The starting design was a 94-residue minibinder that sat against a Dabb family protein from Vibrio, with its fourth strand slotted between strands of the target. Every structure and binding effect described here was computed, not measured.

Target sequence: MKFKASAEPSEIEKLKGLFASMPDKVDGVLSVEWGENDSPEGKNQGYSHSVLMTFSDEKGRQNYLPHSEHEVLKKVFRPLLEDIVVFDYTI

Starting binder sequence: QPVEEVEAPNLAEGLRRAVQIAIAEARRRGVRRSTVRAQIVDPNTLRLQFDFDGRPRILRLVLFADAGLADRPVRVSARLRDDGTIEIPVRILN

Co-folded model of the target and the binder:
């Protein structure tokens, strides 16, 4: 399961807002795109939500990783999740 | 219309290939700046959206997902929309 059954919709919206705020709060974060699985049947595809972050360069990513705003973000989403998949790549 | 559809053994390789296909298509058509879009829209399709400005960038994908999703094979393609947006459907297989 992606978010725990106990996660409230308002907590998920708070998390979405926090992700969306990262470009304004952290130098080197260029954009954040929040994606939701909108299947009308509620079919489980192994994921329910996605976030795509874009960094200016490796320095931007290195600035984000230990940033206090990133720590705040993690404290918010960790209690809400069953599991999370994170990977990075250079374009 | 999709430019080319390819399969990859996992999500990270699929996304890398999809972005490369999209950028190559943009350059082939003479598009120097575009929004590249991929997003989750149905049970098996992940689409991502980011601004392409011709410079190297680092992308981080975070999925709130079942364990093992990142290791599943994928099928990817790219489409250039009339408005200049590049759309990248990434279909997670299985």
């Amino acid at each position: 399961m992606k978010f725990k059954a106990s996660a409230e919709p308002s907590e998920i919206e708070k998390l979405k807002g926090l992700f969306a705020s990262m470009p304004d709060k952290v130098d080197g974060v260029l954009s954040v795109e929040w994606g939701e699985n909108d299947s009308p049947e509620g079919k489980n595809q192994g994921y329910s939500h996605s976030v795509l972050m874009t960094f200016s360069d490796e320095k931007g990513r290195q600035n984000y990783l230990p940033h206090s705003e990133h720590e705040v973000l993690k404290k918010v989403f960790r209690p809400l999740l069953e599991d999370i998949v994170v990977f990075d790549y250079t374009i | 219309q999709p430019v080319e559809e390819v399969e990859a053994p996992n999500l990270a390789e699929g996304l890398r290939r999809a972005v490369q296909i999209a950028i190559a298509e943009a350059r082939r058509r003479g598009v120097r700046r575009s929004t590249v879009r991929a997003q989750i829209v149905d049970p098996n399709t992940l689409r991502l959206q980011f601004d392409f400005d011709g410079r190297p960038r680092i992308l981080r994908l975070v999925l709130f997902a079942d364990a093992g999703l990142a290791d599943r094979p994928v099928r990817v393609s790219a489409r250039l929309r009339d408005d200049g947006t590049i759309e990248i459907p990434v279909r997670i297989l299985n």

From Arg57 to Ala65, the binder made backbone hydrogen bonds to target Ser48 through Phe55 on one side and Asp83 through Ile91 on the other. Binder Arg60 formed a salt bridge with target Asp88, and binder Phe64 lay among target Phe3, Val51, Leu81 and their neighbours. The binder's first helix covered target Phe87, Tyr89 and Ile91. This design was the first baseline.

What happened to predicted binding with Q49L and R57H was that it fell sharply. Binder Arg57 had rested against target Leu30, Thr54, Ser56 and Ile91, while Gln49, in the binder's third strand, only grazed target Leu52. The mutant could not be placed reliably on the target, so blaming the lost arginine is only an inference.

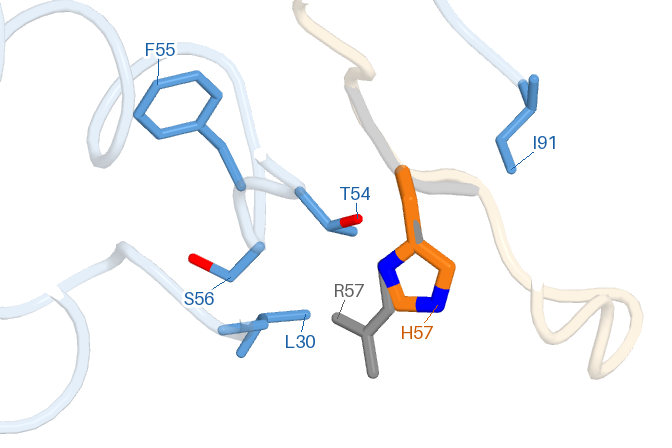
R57H beside target Leu30, Thr54, Ser56 and Ile91, with the old side chain gray, the new one orange and target residues blue. Here and below, any dashes link polar atoms that lie close in one sampled model; some don't hold up in repeat predictions, and the text doesn't count them.

On the matter of V19T with R60Y, modelled binding suffered badly. Val19 in the binder's helix had touched target Tyr89, and binder Arg60 had paired with target Asp88. No dependable bound structure emerged. Making the helix contact more polar and removing the positive charge could each have contributed.

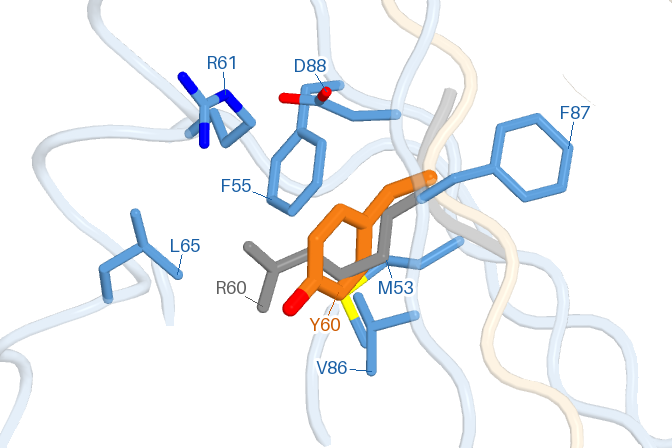
R60Y with target Met53, Phe55, Val86 and Asp88.

The mutant combining the loop swaps P43G, L69I and A70E showed better predicted binding and became the baseline. Binder Pro43 had leaned on target Gln45, whereas glycine, which is flexible and has a backbone NH, made a backbone hydrogen bond with it. Binder Ile69 kept target Gly46 but lost Tyr47, and binder Glu70 brought a like charge near target Asp83. The new hydrogen bond may have outweighed that repulsion, though no swap was tested alone.

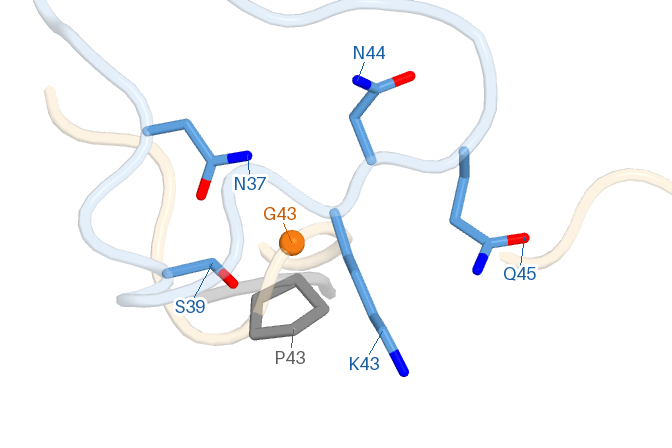
P43G with target Asn37, Asn44 and Gln45.

The L61Q and E70R mutant was predicted to be a far stronger binder than the baseline, and replaced it. In the middle of the inserted strand, Gln61 kept the leucine's contacts with target Leu52 and Phe87 and added hydrogen bonds to target Tyr89 and the Val51 backbone. Binder Arg70 turned the repulsion with target Asp83 into a salt bridge and reached target Val85. Either swap, or both, could account for the gain.

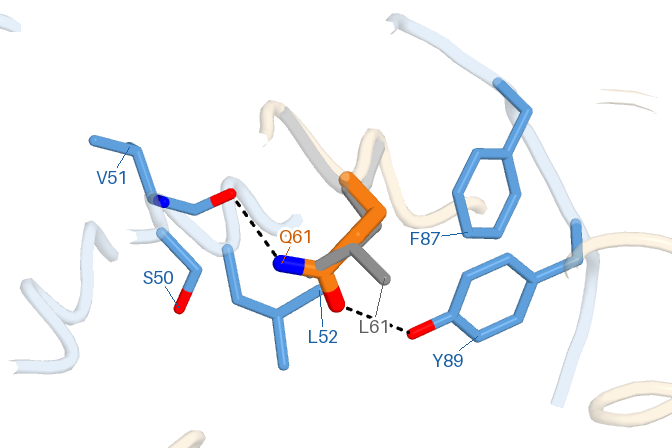
L61Q among target Ser50, Val51, Leu52, Phe87 and Tyr89.

Computed binding by the Q20E, L59R and L63F mutant trailed that of the baseline by a wide margin. Glu20 in the binder's helix lost touch with target Tyr89. Binder Arg59 hydrogen-bonded to target Thr54 but put a charge among target Leu52, Tyr89 and Ile91, probably a poor setting for it. Binder Phe63 met target Phe87, giving up the leucine's contacts with target Tyr47 and Ser50.

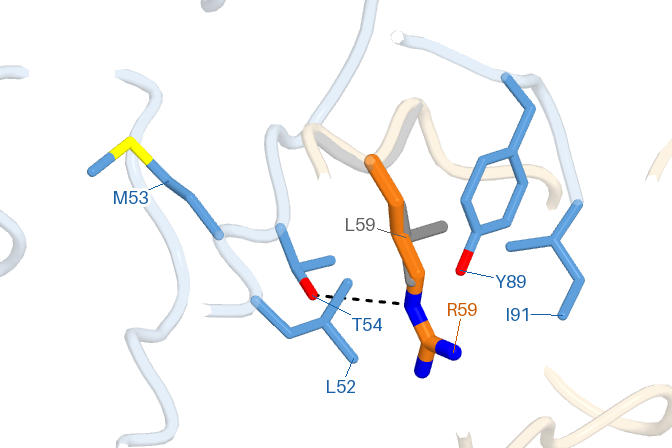
L59R with target Leu52, Thr54, Tyr89 and Ile91.

With L59I and F64Y, predicted binding went down steeply. Binder Ile59 kept the leucine's partners, but Tyr64 left the largely hydrophobic pocket, lost the backbone bonds to target Ser48 and His49, and lay against target Met1, Lys2 and Asp83. The pocket may not accommodate a hydroxyl, although the branching of isoleucine could also have mattered.

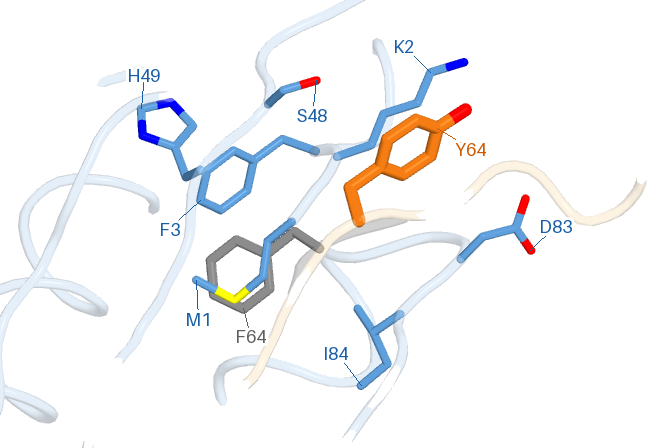
F64Y with target Met1, Lys2, Phe3, His49 and Asp83.

As for A65M, at the end of the inserted strand, modelled binding suffered. Methionine kept the alanine's backbone bond to target Asp83 and spread across target Gly46, Tyr47, Ile84 and Val85. Meanwhile binder Ala12 and Gln20 lost target Phe87 and Tyr89, respectively, suggesting that the extra bulk disturbed the seating of the helix.

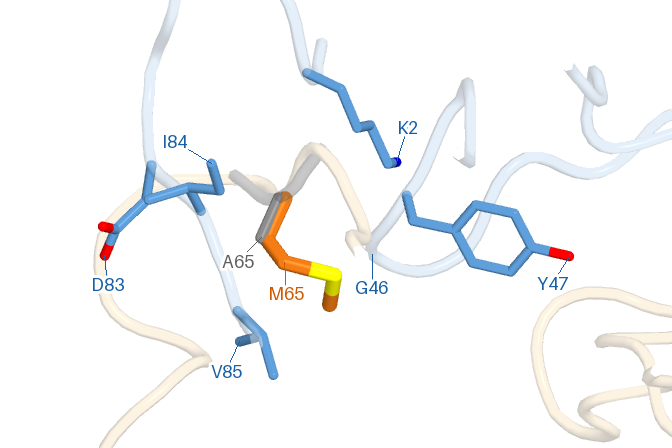
A65M with target Gly46, Tyr47, Asp83 and Val85.

The V36N mutant showed better computed binding and was carried forward. The valine, in a binder loop, had lain against target Glu33, while asparagine only brushed target Leu52, Thr54 and Ile91. Nearby, the backbone of binder Ala38 gained hydrogen bonds to target Glu33 and Ser50. The benefit may therefore have been indirect, with removal of a greasy neighbour freeing the glutamate to bond.

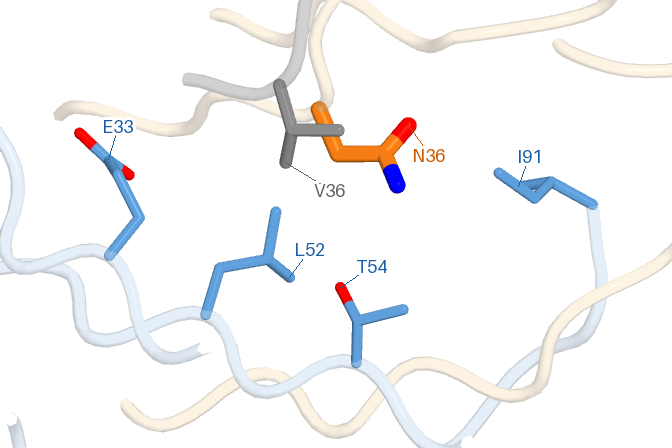
V36N with target Glu33, Leu52, Thr54 and Ile91.

The I23L and L46F mutant was a weaker binder than the baseline in the prediction. On the binder's helix, Leu23 kept target Ile91 but lost Tyr89. On its third strand, Phe46 reached target Tyr47, where leucine had hardly met the target at all. Backbone hydrogen bonds from binder Gly43 and Asn44 to target Gln45 and Tyr47 disappeared, perhaps displaced by the new ring.

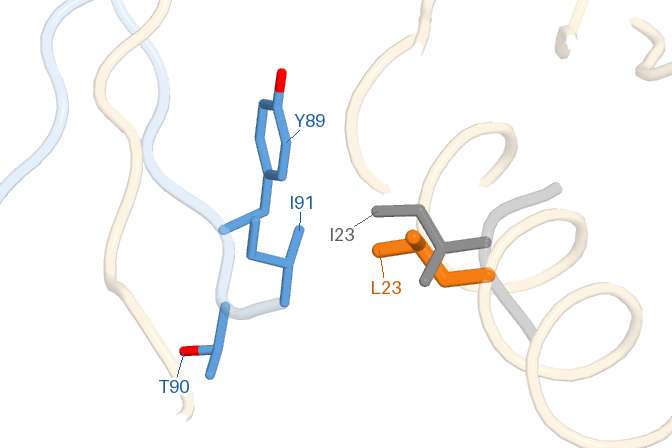
I23L with target Tyr89, Thr90 and Ile91.

Predicted binding by the A12L, L59V and R60K mutant fell short of the baseline. Binder Leu12 added target Val85 to the helix's contact with Phe87, the shorter binder Val59 lost target Thr54, and binder Lys60 preserved the salt bridge to target Asp88. Binder Ala38 also lost its hydrogen bonds. These modest changes did not single out a cause.

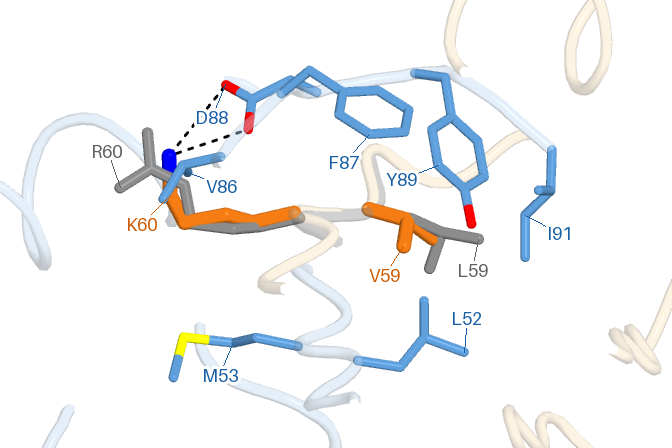
R60K and L59V with target Leu52, Val86, Asp88, Tyr89 and Ile91.

What L63P did to modelled binding was to lower it greatly. Binder Leu63 had touched target Tyr47 and Ser50 and paired with the backbone of target Val85. Proline lost that pairing, bonded to the backbone of target Met1 instead, and rested on target Val85 and Phe87. Lacking an amide hydrogen, it probably interrupted the sheet shared by the two proteins.

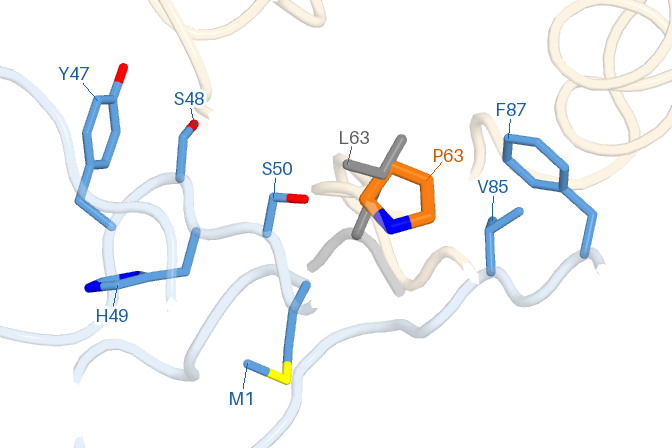
L63P with target Met1, Tyr47, Ser50, Val85 and Phe87.

In the case of A12I with L63Y, predicted binding suffered. Both residues kept the old partners, with binder Ile12 adding target Val85 and binder Tyr63 adding target Phe87. Next door, however, binder Phe64 lost its backbone bond to target His49. Two larger side chains on the same patch may have crowded the strand.

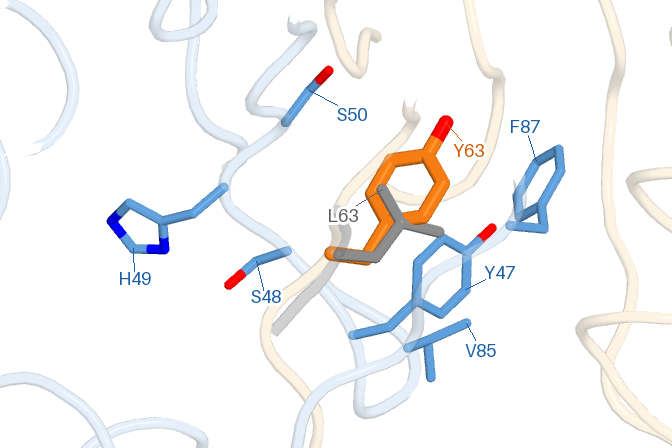
L63Y with target Tyr47, Ser50, Val85 and Phe87.

The I40F and R70K mutant showed poorer computed binding. In the binder's second strand, Phe40 kept target Tyr47 and Ser48, added Asn37 and His49, and made a backbone bond with target Asp38. Binder Lys70 retained the salt bridge to target Asp83. The cost may have lain elsewhere, since binder Ala38 lost its bond to target Glu33 and binder Val62 its side-chain contact with target Val51.

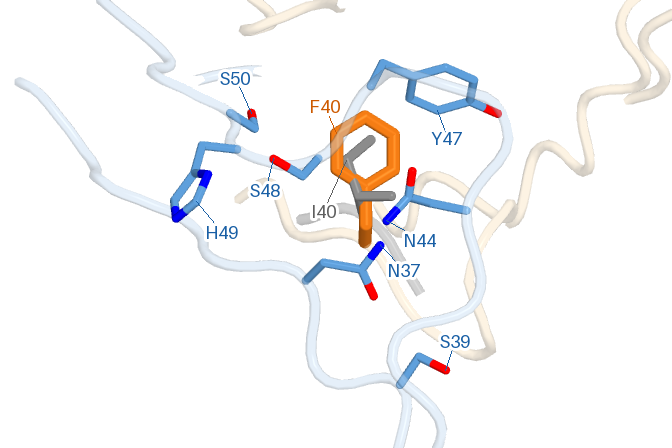
I40F with target Asn37, Tyr47, Ser48 and His49.

The F64D mutant was expected to bind more weakly than the baseline. The phenylalanine had reached target Phe3, Trp34, Val51 and Leu81. Aspartate gave these up for hydrogen bonds with target Met1, Lys2, Ser48 and His49. Those polar contacts apparently did not repay the loss of a ring buried among hydrophobic side chains.

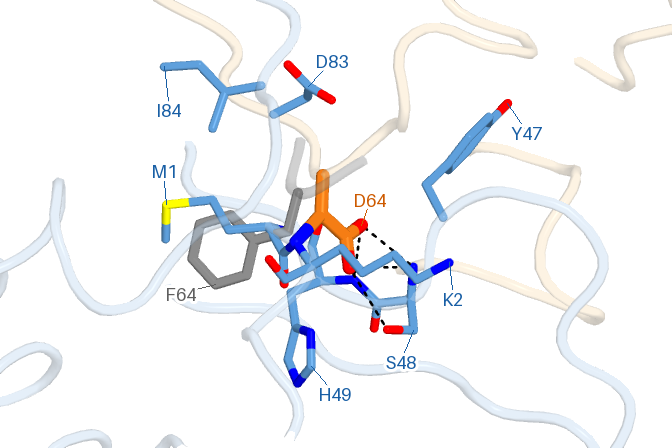
F64D with target Met1, Lys2, Ser48 and His49.

Modelled binding by the L59I and R60Y mutant lagged far behind that of the baseline. Binder Ile59 touched the same residues as leucine had. Binder Tyr60 kept the backbone bond to target Met53 and reached target Tyr64, but lost the salt bridge to target Asp88. The missing charge is a plausible cause, though each swap had also appeared in an earlier large loss and neither was tried alone.

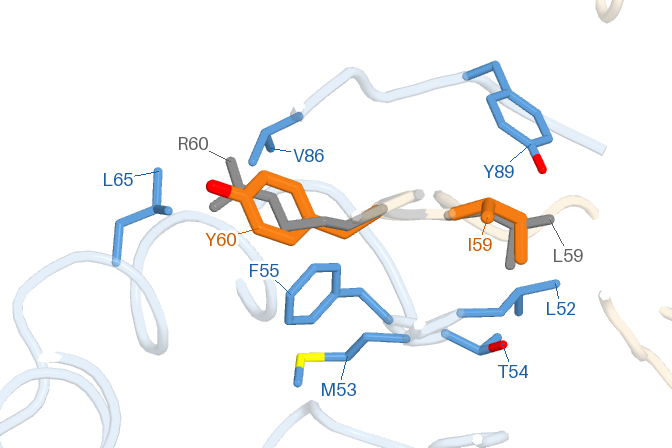
R60Y and L59I with target Leu52, Met53, Phe55, Val86 and Tyr89.

With R70K alone, predicted binding stayed about where it was, and the baseline kept its arginine. Lysine made the same salt bridge to target Asp83, so either positive side chain seemed to serve in this loop. That pointed to I40F as the likely source of the loss when the two swaps were combined.

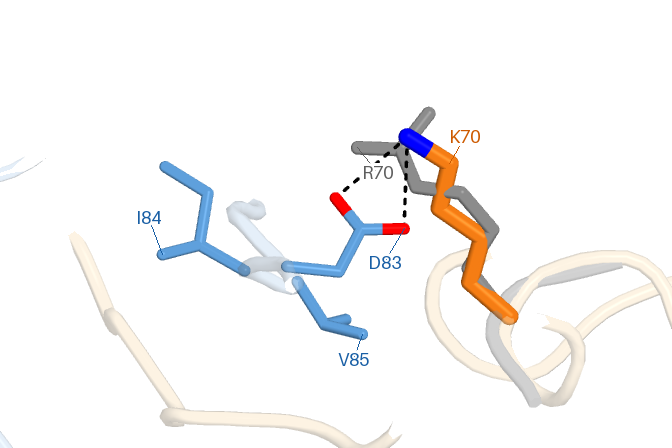
R70K with target Asp83, Ile84 and Val85.

When it came to L11R, A38L and L46Y, computed binding suffered heavily. Arg11 in the binder's helix held on to target Val85 but lost Tyr47. Binder Ala38 had touched target Leu52 and bonded to Glu33 and Ser50, whereas leucine there made no lasting contact, and neither did binder Tyr46. A larger side chain may have pushed the second strand away, though the three effects could not be separated.

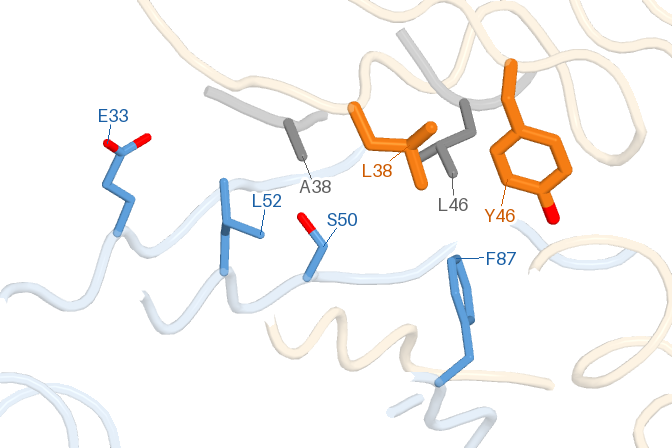
A38L and L46Y with target Glu33, Ser50, Leu52 and Phe87.

The Q39G mutant showed essentially unchanged predicted binding and was not kept. Gln39, in the binder's second strand, had only skimmed target Glu36, Asp38 and Ser50, and glycine was similarly peripheral. Binder Ile40 gained backbone bonds to target Glu36 and Asp38 without any clear net benefit.

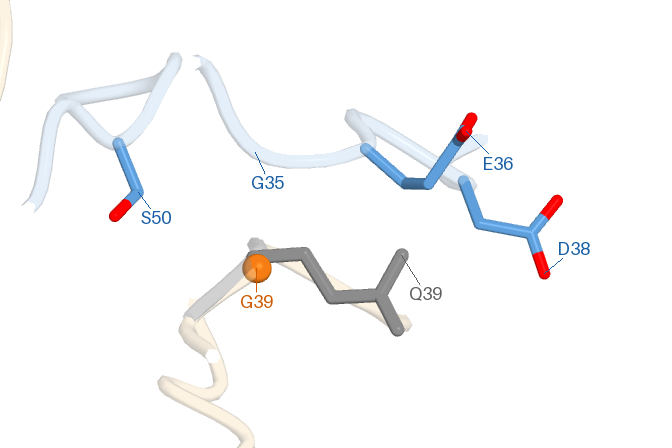
Q39G with target Gly35, Glu36, Asp38 and Ser50.

The best design overall was the baseline established by V36N, which differed from the start by V36N, P43G, L61Q, L69I and A70R. It was predicted to bind far better than the starting design, with a confidently modelled interface.

Final binder sequence: QPVEEVEAPNLAEGLRRAVQIAIAEARRRGVRRSTNRAQIVDGNTLRLQFDFDGRPRILRQVLFADAGIRDRPVRVSARLRDDGTIEIPVRILN

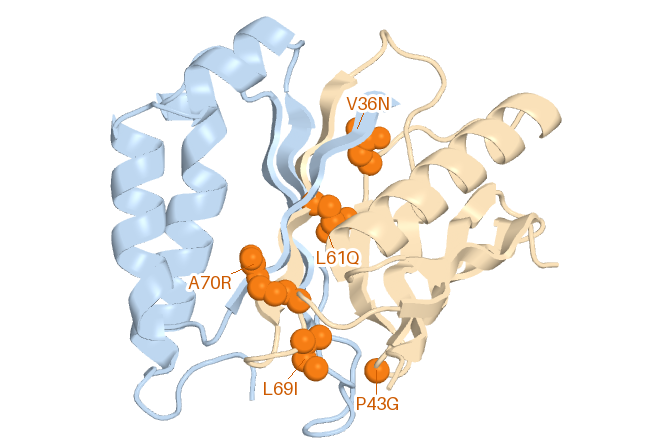
The final complex, with the target pale blue, the binder pale orange and the side chains that differ from the start as orange spheres.

The predictions favored a binder whose residues 57 to 65 formed an unbroken strand, paired with the target on both edges. Along it, the preferred side chains were arginine at 57, leucine at 59 against target Leu52, Tyr89 and Ile91, arginine at 60 facing target Asp88, a hydrogen-bonding glutamine at 61, leucine at 63, phenylalanine at 64 in the hydrophobic pocket, and a small residue at 65. The evidence for binder positions 57 to 61 came only from combined swaps and is less certain.

Around that strand, they favored a positive charge at binder position 70 for target Asp83 and asparagine over valine at binder position 36. More tentatively, they favored a binder with glycine at 43, alanine at 38, isoleucine at 40 and a hydrophobic helix face over target Phe87, Tyr89 and Ile91. The binder swaps to avoid were proline at 63, aspartate at 64 and methionine at 65, each of which lowered predicted binding alone. Every mutant that introduced a new aromatic side chain also fared worse, and extra contacts often came at the expense of existing backbone hydrogen bonds.